Mutating a nanobody against 6-phosphogluconate dehydrogenase

The target was the NAD-dependent 6-phosphogluconate dehydrogenase of Haloferax volcanii: MQLGVIGLGRMGRIVVDRVLDAGHEVVAFDLSAEAVAAAADAGAEPADSVADLVDRLGDDKRIWLMVPAGDAVDATLDDLDPHLDGDDVVVDGGNSHFEESVRRAEACSAAYLDCGTSGGPAGAELGFSLMVGGPQWAYDELTPVFDAVATGPDGHGHMGDSGSGHYVKMVHNGVEYALMQAYGEGFELLAEGRYDLDLESVAKTWNNGAVIRSWLLELCEEAFREEGSDLGDVDDHVAGGSTGTWTVQEALEQEVPVPLIYQSLAERFGSRADDRFSRRLANRLRYGFGRHEVARKDD

The starting binder was a 127-residue nanobody: QVQLVETGGGLVQPGGSLRLSCTASGFTFSKYAMNWVRQAPGKGLEWLSLISSSGGSTYYADSVKGRFTISRDNAKNTLYLQMNSLQPDDTAVYFCARLTYKENPETGSVTSTFDVWGQGTQVTVSS

Modelled complex:
């Protein structure tokens, strides 16, 4: 089939390359002419604007967005909307918050599919895991494209109504935070425990038959291989957390307890603080309660 | 060396018009999307407008939509901002900025950022 692709960063190029390799046709556009030229060298038809891309697509347009989350999605939809009708389909393959995806689905003249995409740059070789929300008929129409972009026929699925794709992806990232924290705590105990261990060997052994095997654990093995069991000069400041925050906010709103997920998020926040007011107060209270000696910051 | 230089600022009366220019050097201008950003006295940066590398797509913040027009001349390595119906709250330093993408290597998520900025040009709207 013919697919328009807007947004040709690394992830958008993976979509283009995989769709082309499956024997489909691609019309490609990006704000960067260099990115368009690279996609054209791979076999895509270049477009020099959103309007030009739309003109090169036939009736019943199928368009995949891989633009940065936020205002860029809305701006791209504003450019597209005058050219779209209810027979067209737009896929948002980015990392938008699910409520924004619901809003966009309601406003879009075309059928809107929110597609949570997992696998990162490794998707070039392995394909992605795709969690798709929106109208069933639009999902079914794009199955040949999802087959090409995903790891295989089981690597994509229709999750439910509009917003459900980005919602399921959001929750996936919340679970990922908890798993990363659990692996981190386990390996820290091993590193600081009573034995002198080769943590690369431990991770490898665990990932070859143990119940806790995972892609995350494979990345742990790689990290110990590259940095050593002491992790070299890797910093303990953990940035990010937006999708983990969204997961906790949704859990609070729905009154669903997710204690491991919010503890993992709290550990990320704590990693950014050197001087905790709460601990200073606790230390001072020991003097007031038990008359213990209190260390003072100003020696 | 990669450089952006803004010109065309100045003093204008309310309701007036002004055209800013941004001249690029040291890189292939036609490969990059370009932006205008402003900073009013005592305020943070406000994104105003974006134009694609070919000039085929343009985008505007709501605060300037309908009043400002972004354009470019790739043969002259120059970005423009035509500002009409100027009001006192348009008083700011105006910067041009080159768009680039930054990819999160863990997730593959892409964000946009501005990696090259001009020195800015002052626009003052006052009676």
């Amino acid at each position: 089939m013919q697919l328009g692709v807007i947004g040709l960063g690394r992830m958008g190029r993976i979509v283009v390359d995989r769709v082309l390799d499956a024997g489909h046709e691609v019309v490609a556009f990006d704000l960067s002419a260099e990115a368009v030229a690279a996609a054209a060298d791979a076999g895509a038809e270049p477009a020099d604007s959103v309007a030009d891309l739309v003109d090169r697509l036939g009736d019943d347009k199928r368009i995949w967005l891989m633009v940065p989350a936020g205002d860029a999605v809305d701006a791209t939809l504003d450019d597209l909307d005058p050219h779209l009708d209810g027979d067209d389909v737009v896929v948002d393959g980015g990392n938008s918050h699910f409520e924004e995806s619901v809003r966009r689905a309601e406003a879009c003249s075309a059928a809107y599919l929110d597609c949570g995409t997992s696998g990162g740059p490794a998707g070039a070789e392995l394909g992605f895991s795709l969690m798709v929300g929106g109208p069933q008929w639009a999902y079914d129409e794009l199955t040949p494209v999802f087959d090409a972009v995903a790891t295989g026929p089981d690597g994509h699925g229709h999750m439910g109504d509009s917003g459900s794709g980005h919602y399921v992806k959001m929750v996936h990232n919340g679970v990922e935070y908890a798993l990363m924290q659990a692996y981190g705590e386990g390996f820290e105990l091993l590193a600081e425990g009573r034995y002198d261990l080769d943590l690369e060997s431990v991770a490898k052994t665990w990932n070859n038959g143990a119940v806790i095997r995972s892609w995350l654990l494979e990345l742990c093995e790689e990290a110990f291989r590259e940095e050593g069991s002491d992790l070299g000069d890797v910093d303990d400041h953990v940035a990010g957390g937006s999708t983990g925050t969204w997961t906790v906010q949704e859990a609070l709103e729905q009154e669903v307890p997710v204690p491991l997920i919010y503890q993992s998020l709290a550990e990320r926040f704590g990693s950014r603080a050197d001087d905790r007011f709460s601990r200073r107060l606790a230390n001072r209270l020991r003097y007031g309660f038990g008359r213990h000696e209190v260390a003072r910051k100003d020696d | 060396q990669v450089q952006l230089v803004e010109t065309g600022g100045g003093l204008v009366q309310p309701g007036g018009s002004l055209r800013l220019s941004c001249t690029a050097s040291g890189f292939t201008f036609s490969k990059y999307a370009m932006n205008w950003v402003r900073q009013a006295p005592g305020k943070g940066l406000e994104w105003l407008s974006l134009i694609s590398s070919s000039g085929g797509s343009t985008y505007y913040a709501d605060s300037v939509k309908g009043r400002f027009t972004i354009s470019r001349d790739n043969a002259k390595n120059t970005l423009y901002l035509q500002m009409n119906s100027l009001q006192p709250d348009d008083t700011a330093v105006y910067f041009c900025a080159r768009l680039t993408y930054k990819e999160n290597p863990e997730t593959g998520s892409v964000t946009s950022t501005f990696d090259v900025w001009g020195q800015g040009t002052q626009v003052t709207v006052s009676s």

The site included target loops around Gly9, Asp30 to Ser32, Asp48, Met66 to Pro68 and Gly93 to Asn95, with neighboring helices. All mutations were in the nanobody, numbered sequentially rather than by an antibody scheme. The structures and binding outcomes are predictions, with no experimental measurements behind them.

The first variant changed Tyr101 to Phe and Ser109 to Tyr in CDR3, the third binding loop. The starting design, our initial reference, had no reliable pose from which to read contacts. Predicted affinity following these mutations turned out equally poor. The pose remained uncertain, and neither was kept.

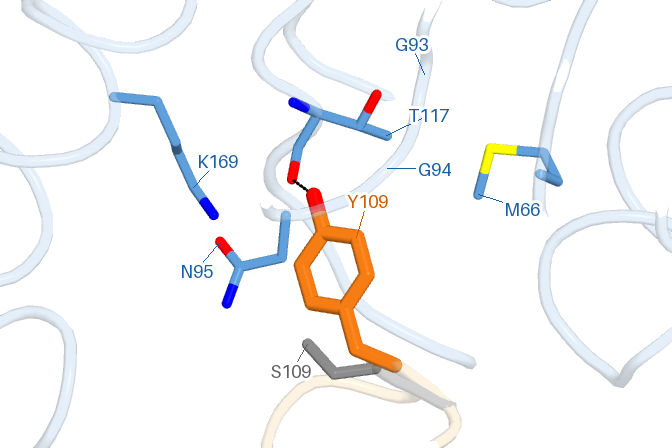
Ser109 to Tyr near target Met66, Gly93 and Asn95, with the old side chain gray, the new one orange and target residues blue. Throughout, dashed lines are the polar contacts of just the one model drawn; the text counts only contacts that most of the models share.

Next came binder Ala33 to Trp in CDR1, again with no dependable prior contacts. In terms of predicted binding, this was neither a gain nor a loss. The larger side chain did not settle the pose and was dropped.

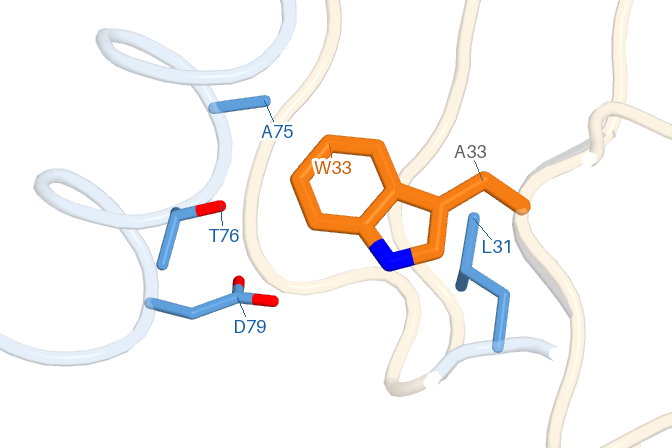
Binder Ala33 to Trp near target Leu31, Ala75 and Asp79, with the old binder laid onto the new pose.

The third variant paired Ser109 to Tyr with Val110 to Arg, still on the starting design. What the pair did was boost predicted binding greatly, making this the reference. Tyr109 lay against target Met11, Met66, Gly94 and Asn95 and hydrogen-bonded to the Gly93 backbone. Arg110 rested on target Gly9 and formed a salt bridge with Asp30. Since Tyr109 had not rescued the first variant, ring and charge may have anchored the loop together.

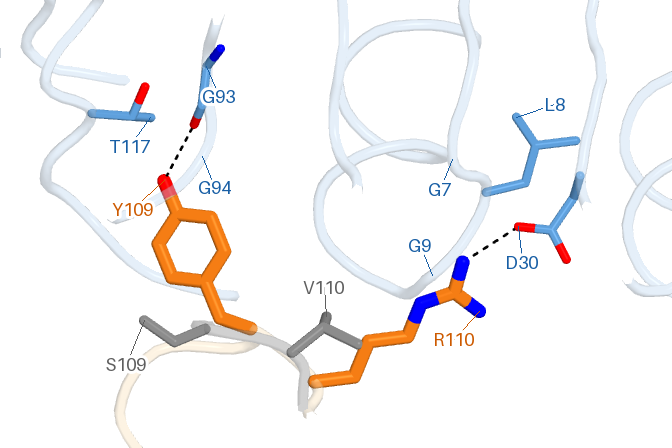
Ser109 to Tyr and Val110 to Arg near target Gly9, Asp30, Gly93 and Gly94.

The fourth variant combined Ser52 to Val, Ser57 to Thr, Gly108 to Phe and Tyr109 to Phe. Ser52 had contacted target Leu31, Ser57 had grazed target Val50 and Asp79, and Gly108 had brushed target Arg10, Met11 and Pro121, beside the hydrogen-bonded Tyr109. Swapped into the reference, these changes severely impaired predicted binding and were discarded. No reliable pose remained. Crowding at 108 or losing the tyrosine hydroxyl could have contributed, but neither was tested alone.

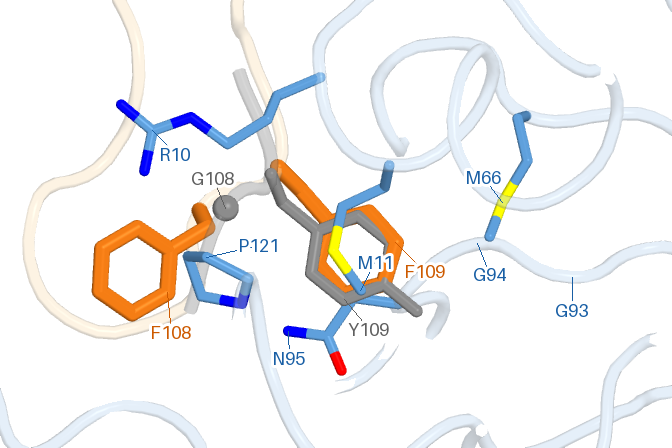
Tyr109 to Phe and Gly108 to Phe near target Arg10, Met11, Gly93 and Pro121.

The fifth variant changed Ser53 to Trp in CDR2, plus Glu106 to Asp, Arg110 to Val and Ser112 to Tyr. Ser53 had hydrogen-bonded to the target backbone at Leu31 and Ala33. Glu106 had sat near the like-charged target Glu176, Arg110 had held its salt bridge, and Ser112 had skimmed target Pro68. Predicted affinity turned out higher, and this became the reference.

Trp53 covered target Leu31, Ser32, Ala33 and Asp48 and hydrogen-bonded to the Asp30 backbone. Tyr112 met target Leu31, Pro68 and Ala72, Val110 leaned on target Pro68, and Asp106 only grazed target Gly120 and Pro121. Burying the hydrophobic Leu31 with two rings plausibly outweighed the lost salt bridge, though reduced charge repulsion may also have helped.

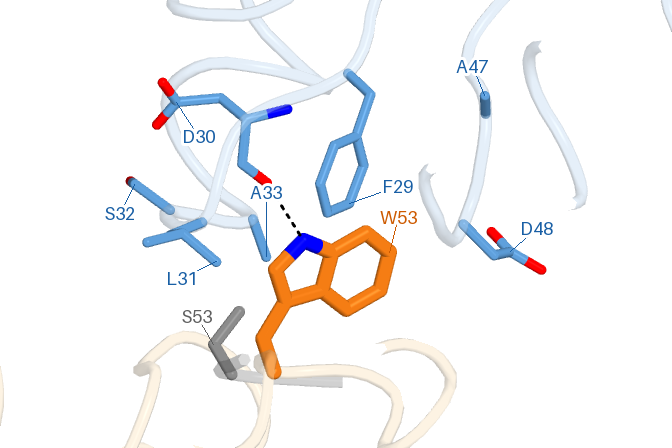
Ser53 to Trp near target Asp30, Leu31, Ser32, Ala33 and Asp48.

Then came Asp106 to Trp and Val110 to Arg, replacing that light touch near target Pro121 and the contact with target Pro68. For predicted binding, this was roughly neutral, so the reference stayed. Trp106 reached target Leu216 and Leu219 and hydrogen-bonded to Glu176. Arg110 regained its salt bridge, but binder Tyr101 stopped packing against target Asp30, so gains and losses may have offset each other.

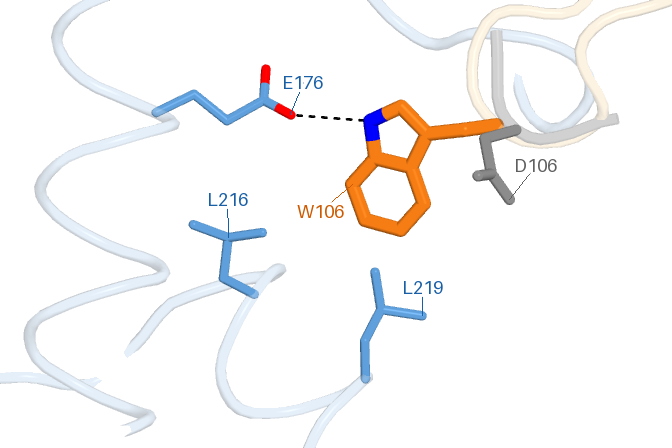
Asp106 to Trp near target Glu176, Leu216 and Leu219.

The seventh variant changed Ser30 to Thr, Ser54 to Ile, Tyr59 to His and Tyr109 to Thr. Ser30 had brushed target Ala33, Ser54 had hydrogen-bonded to the target Asp48 backbone, Tyr59 had engaged target Ala75 and Asp79, and Tyr109 had lain against the two target methionines. What this set did was reduce predicted binding sharply, and it was dropped. Thr109 made no lasting contact, Ile54 lost the hydrogen bond, and His59 kept its bond to target Asp79 but packed less. Removing the ring at 109 was a likely cause, though not an isolated one.

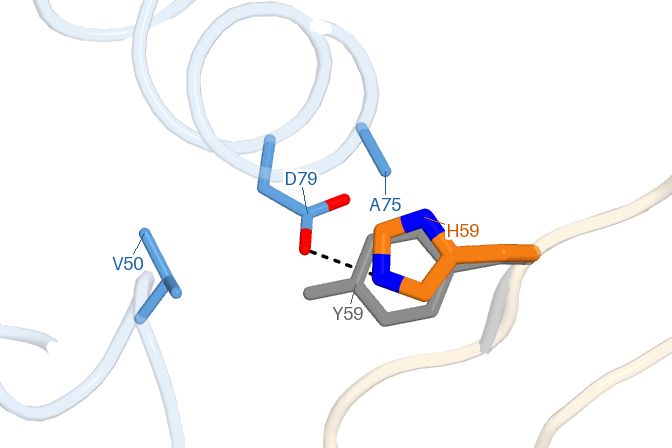
Tyr59 to His near target Val50, Ala75 and Asp79.

The eighth variant combined Leu50 to Val, Leu99 to Tyr, Tyr101 to Ser, Val110 to Ser and Tyr112 to Trp. Both leucines and Tyr112 had touched target Leu31, Tyr101 had engaged target Asp30 and Ser32, and Val110 had met target Pro68. Placed in the reference, the mutations impaired modelled binding and were not kept. Tyr99 and Trp112 retained their partners, but Val50 and Ser101 lost steady contact and Ser110 only skimmed the surface. Binder Tyr59 also lost its hold on target Asp79. The smaller side chains probably left the interface underfilled.

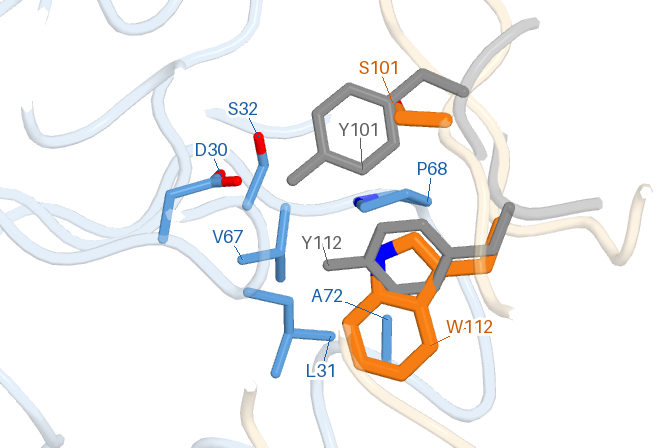
Tyr112 to Trp and Tyr101 to Ser near target Asp30, Leu31, Pro68 and Ala72.

Next were Lys102 to Thr, Asp106 to Glu and Thr111 to Lys. Lys102 had lacked a steady partner, while the other two had grazed target Pro121 and Pro68, respectively. Computed affinity turned out essentially unchanged, and the reference stood. The replacements were just as peripheral, which probably explains the tolerance.

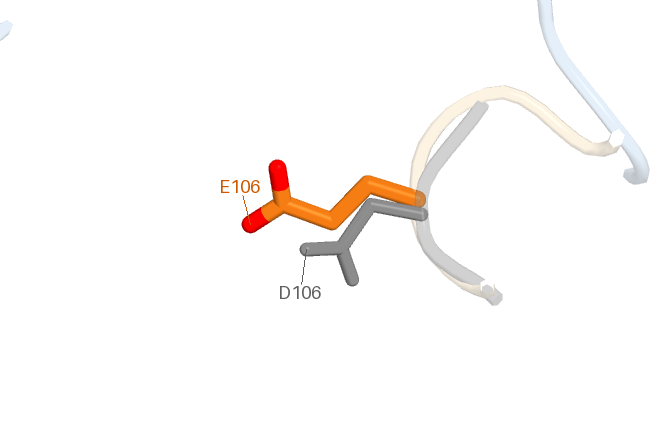
Asp106 to Glu, with no target residue close enough to be drawn.

The tenth variant changed Tyr101 to Phe, Asp106 to Glu, Tyr109 to Trp, Val110 to Arg and Val116 to Tyr. The tyrosines had hydrogen-bonded to target Asp30 and Gly93, respectively, Val110 had touched target Pro68, and the others had made little or no contact. In terms of predicted binding, this was a slight improvement, and it became the reference. Both hydrogen bonds disappeared, but Phe101 lay against target Leu31 and Ser32, Trp109 kept the tyrosine's packing partners, and Arg110 paired with target Asp30. Glu106 and Tyr116 stayed peripheral. Removing the hydroxyl at 101 may have left Asp30 freer for the arginine.

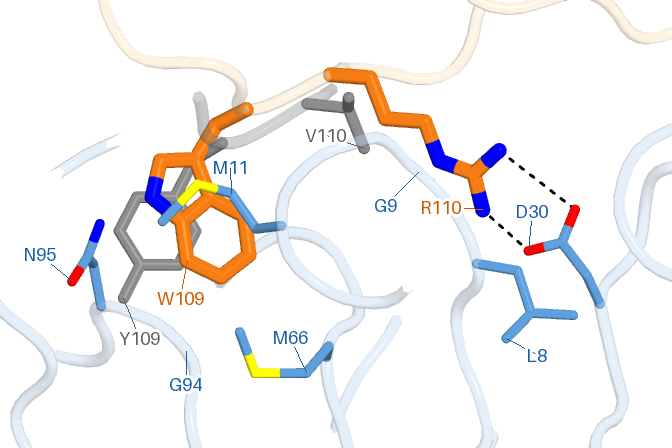
Tyr109 to Trp and Val110 to Arg near target Gly9, Met11, Asp30 and Met66.

The next variant changed Trp109 to Tyr against the target methionines, Thr111 to Ile at the edge of target Pro68, and the unengaged Tyr116 to Val. What this did was leave predicted binding about as it was, and the reference with it. Tyr109 recovered its bond to target Gly93, perhaps compensating for its smaller ring, while Ile111 and Val116 found no steady partners.

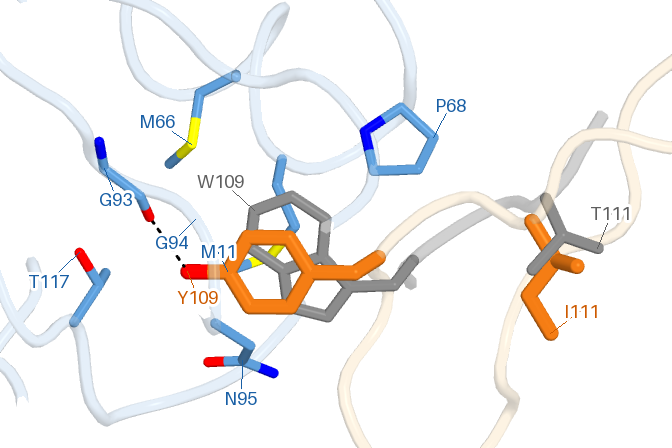
Trp109 to Tyr and Thr111 to Ile near target Met11, Met66, Pro68 and Gly93.

Another variant repeated Trp109 to Tyr and Tyr116 to Val, adding binder Ala33 to Ser where the alanine had brushed target Leu31. Swapped into the reference, these did not appreciably alter predicted binding and were not retained. Ser33 packed against target Leu31 and hydrogen-bonded to its backbone, so the contacts do not explain the lack of gain.

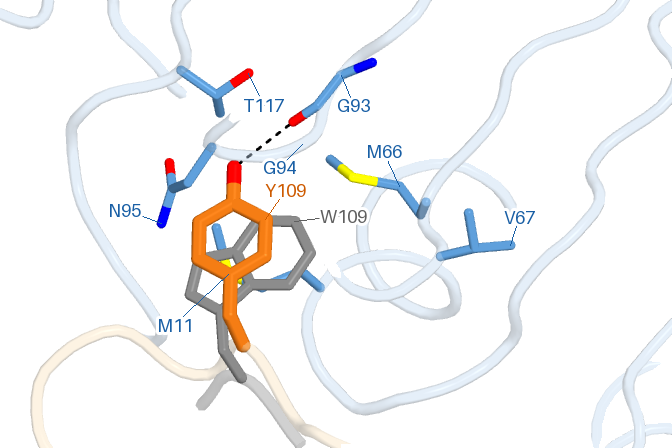
Trp109 to Tyr near target Met11, Met66, Val67 and Gly93.

Tyr59 to Trp was then paired with Trp109 to Tyr. Tyr59 had rested on target Ala75 and hydrogen-bonded to Asp79. For predicted binding, this was neither a step forward nor back, and the reference held. Trp59 reached target Leu31 and bonded to the Ala75 backbone, but the hydrogen bonds to Asp79 were lost, suggesting an even trade.

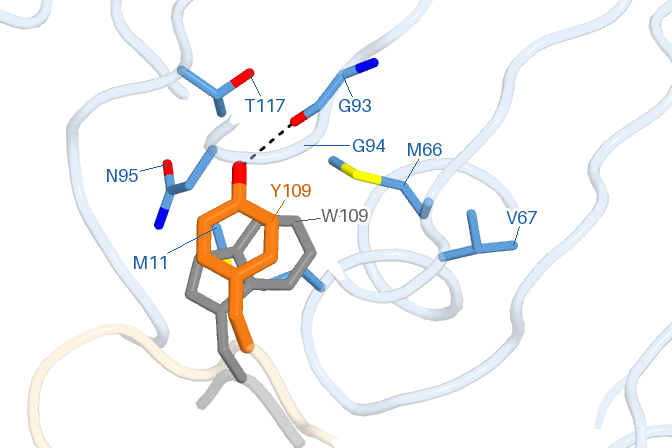
Trp109 to Tyr near target Met66, Gly93, Gly94 and Asn95.

The fourteenth variant combined Trp109 to Tyr with Glu106 to Lys, reversing a charge that had only skimmed target Pro121. Predicted affinity turned out about the same, and neither mutation was kept. Tyr109 again bonded to target Gly93, while Lys106 grazed target Gly120 and Pro121, probably too loosely for its charge to matter.

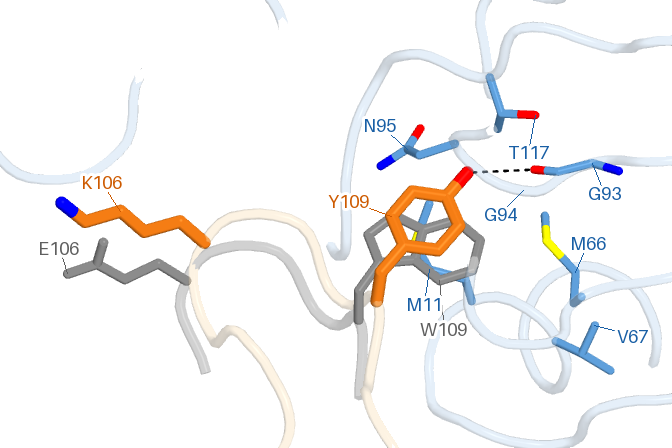
Trp109 to Tyr and Glu106 to Lys, with target Met11, Met66, Gly93 and Asn95.

The best design overall was the tenth variant, with Trp53, Phe101, Trp109, Arg110, Tyr112 and Tyr116. It had a confidently modelled interface and far better predicted binding than the start: QVQLVETGGGLVQPGGSLRLSCTASGFTFSKYAMNWVRQAPGKGLEWLSLISWSGGSTYYADSVKGRFTISRDNAKNTLYLQMNSLQPDDTAVYFCARLTFKENPETGWRTYTFDYWGQGTQVTVSS

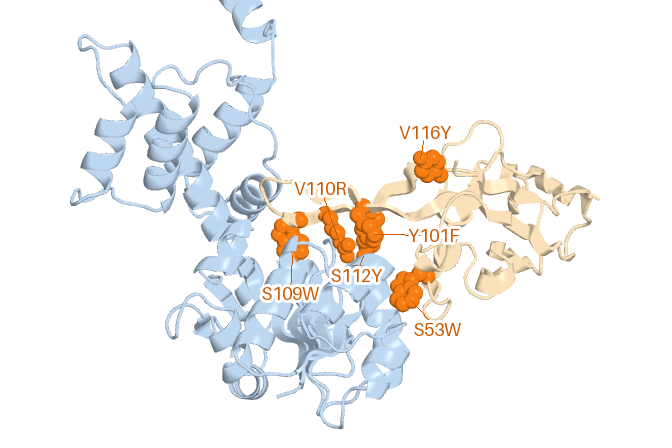
The final complex, with the target pale blue, the binder pale orange and side chains that differ from the start as orange spheres.

The predictions favored a binder that surrounded target Leu31 with hydrophobic side chains, here Leu50, Trp53, Leu99, Phe101 and Tyr112. They also favored Tyr or Trp at 109, against target Met11 and Met66. Around this core, binder Ser54, Ser57 and Tyr59 supplied hydrogen bonds and Glu103 paired with target Arg10. Arg110 suited target Asp30, although valine also served.

Binder positions 102, 106, 111 and 116 tolerated the substitutions tried. The changes to avoid, with the caution that each came alongside others, were shrinking 50, 101 or 109, and putting bulkier side chains at Gly108 or at Ser52, Ser54 and Ser57.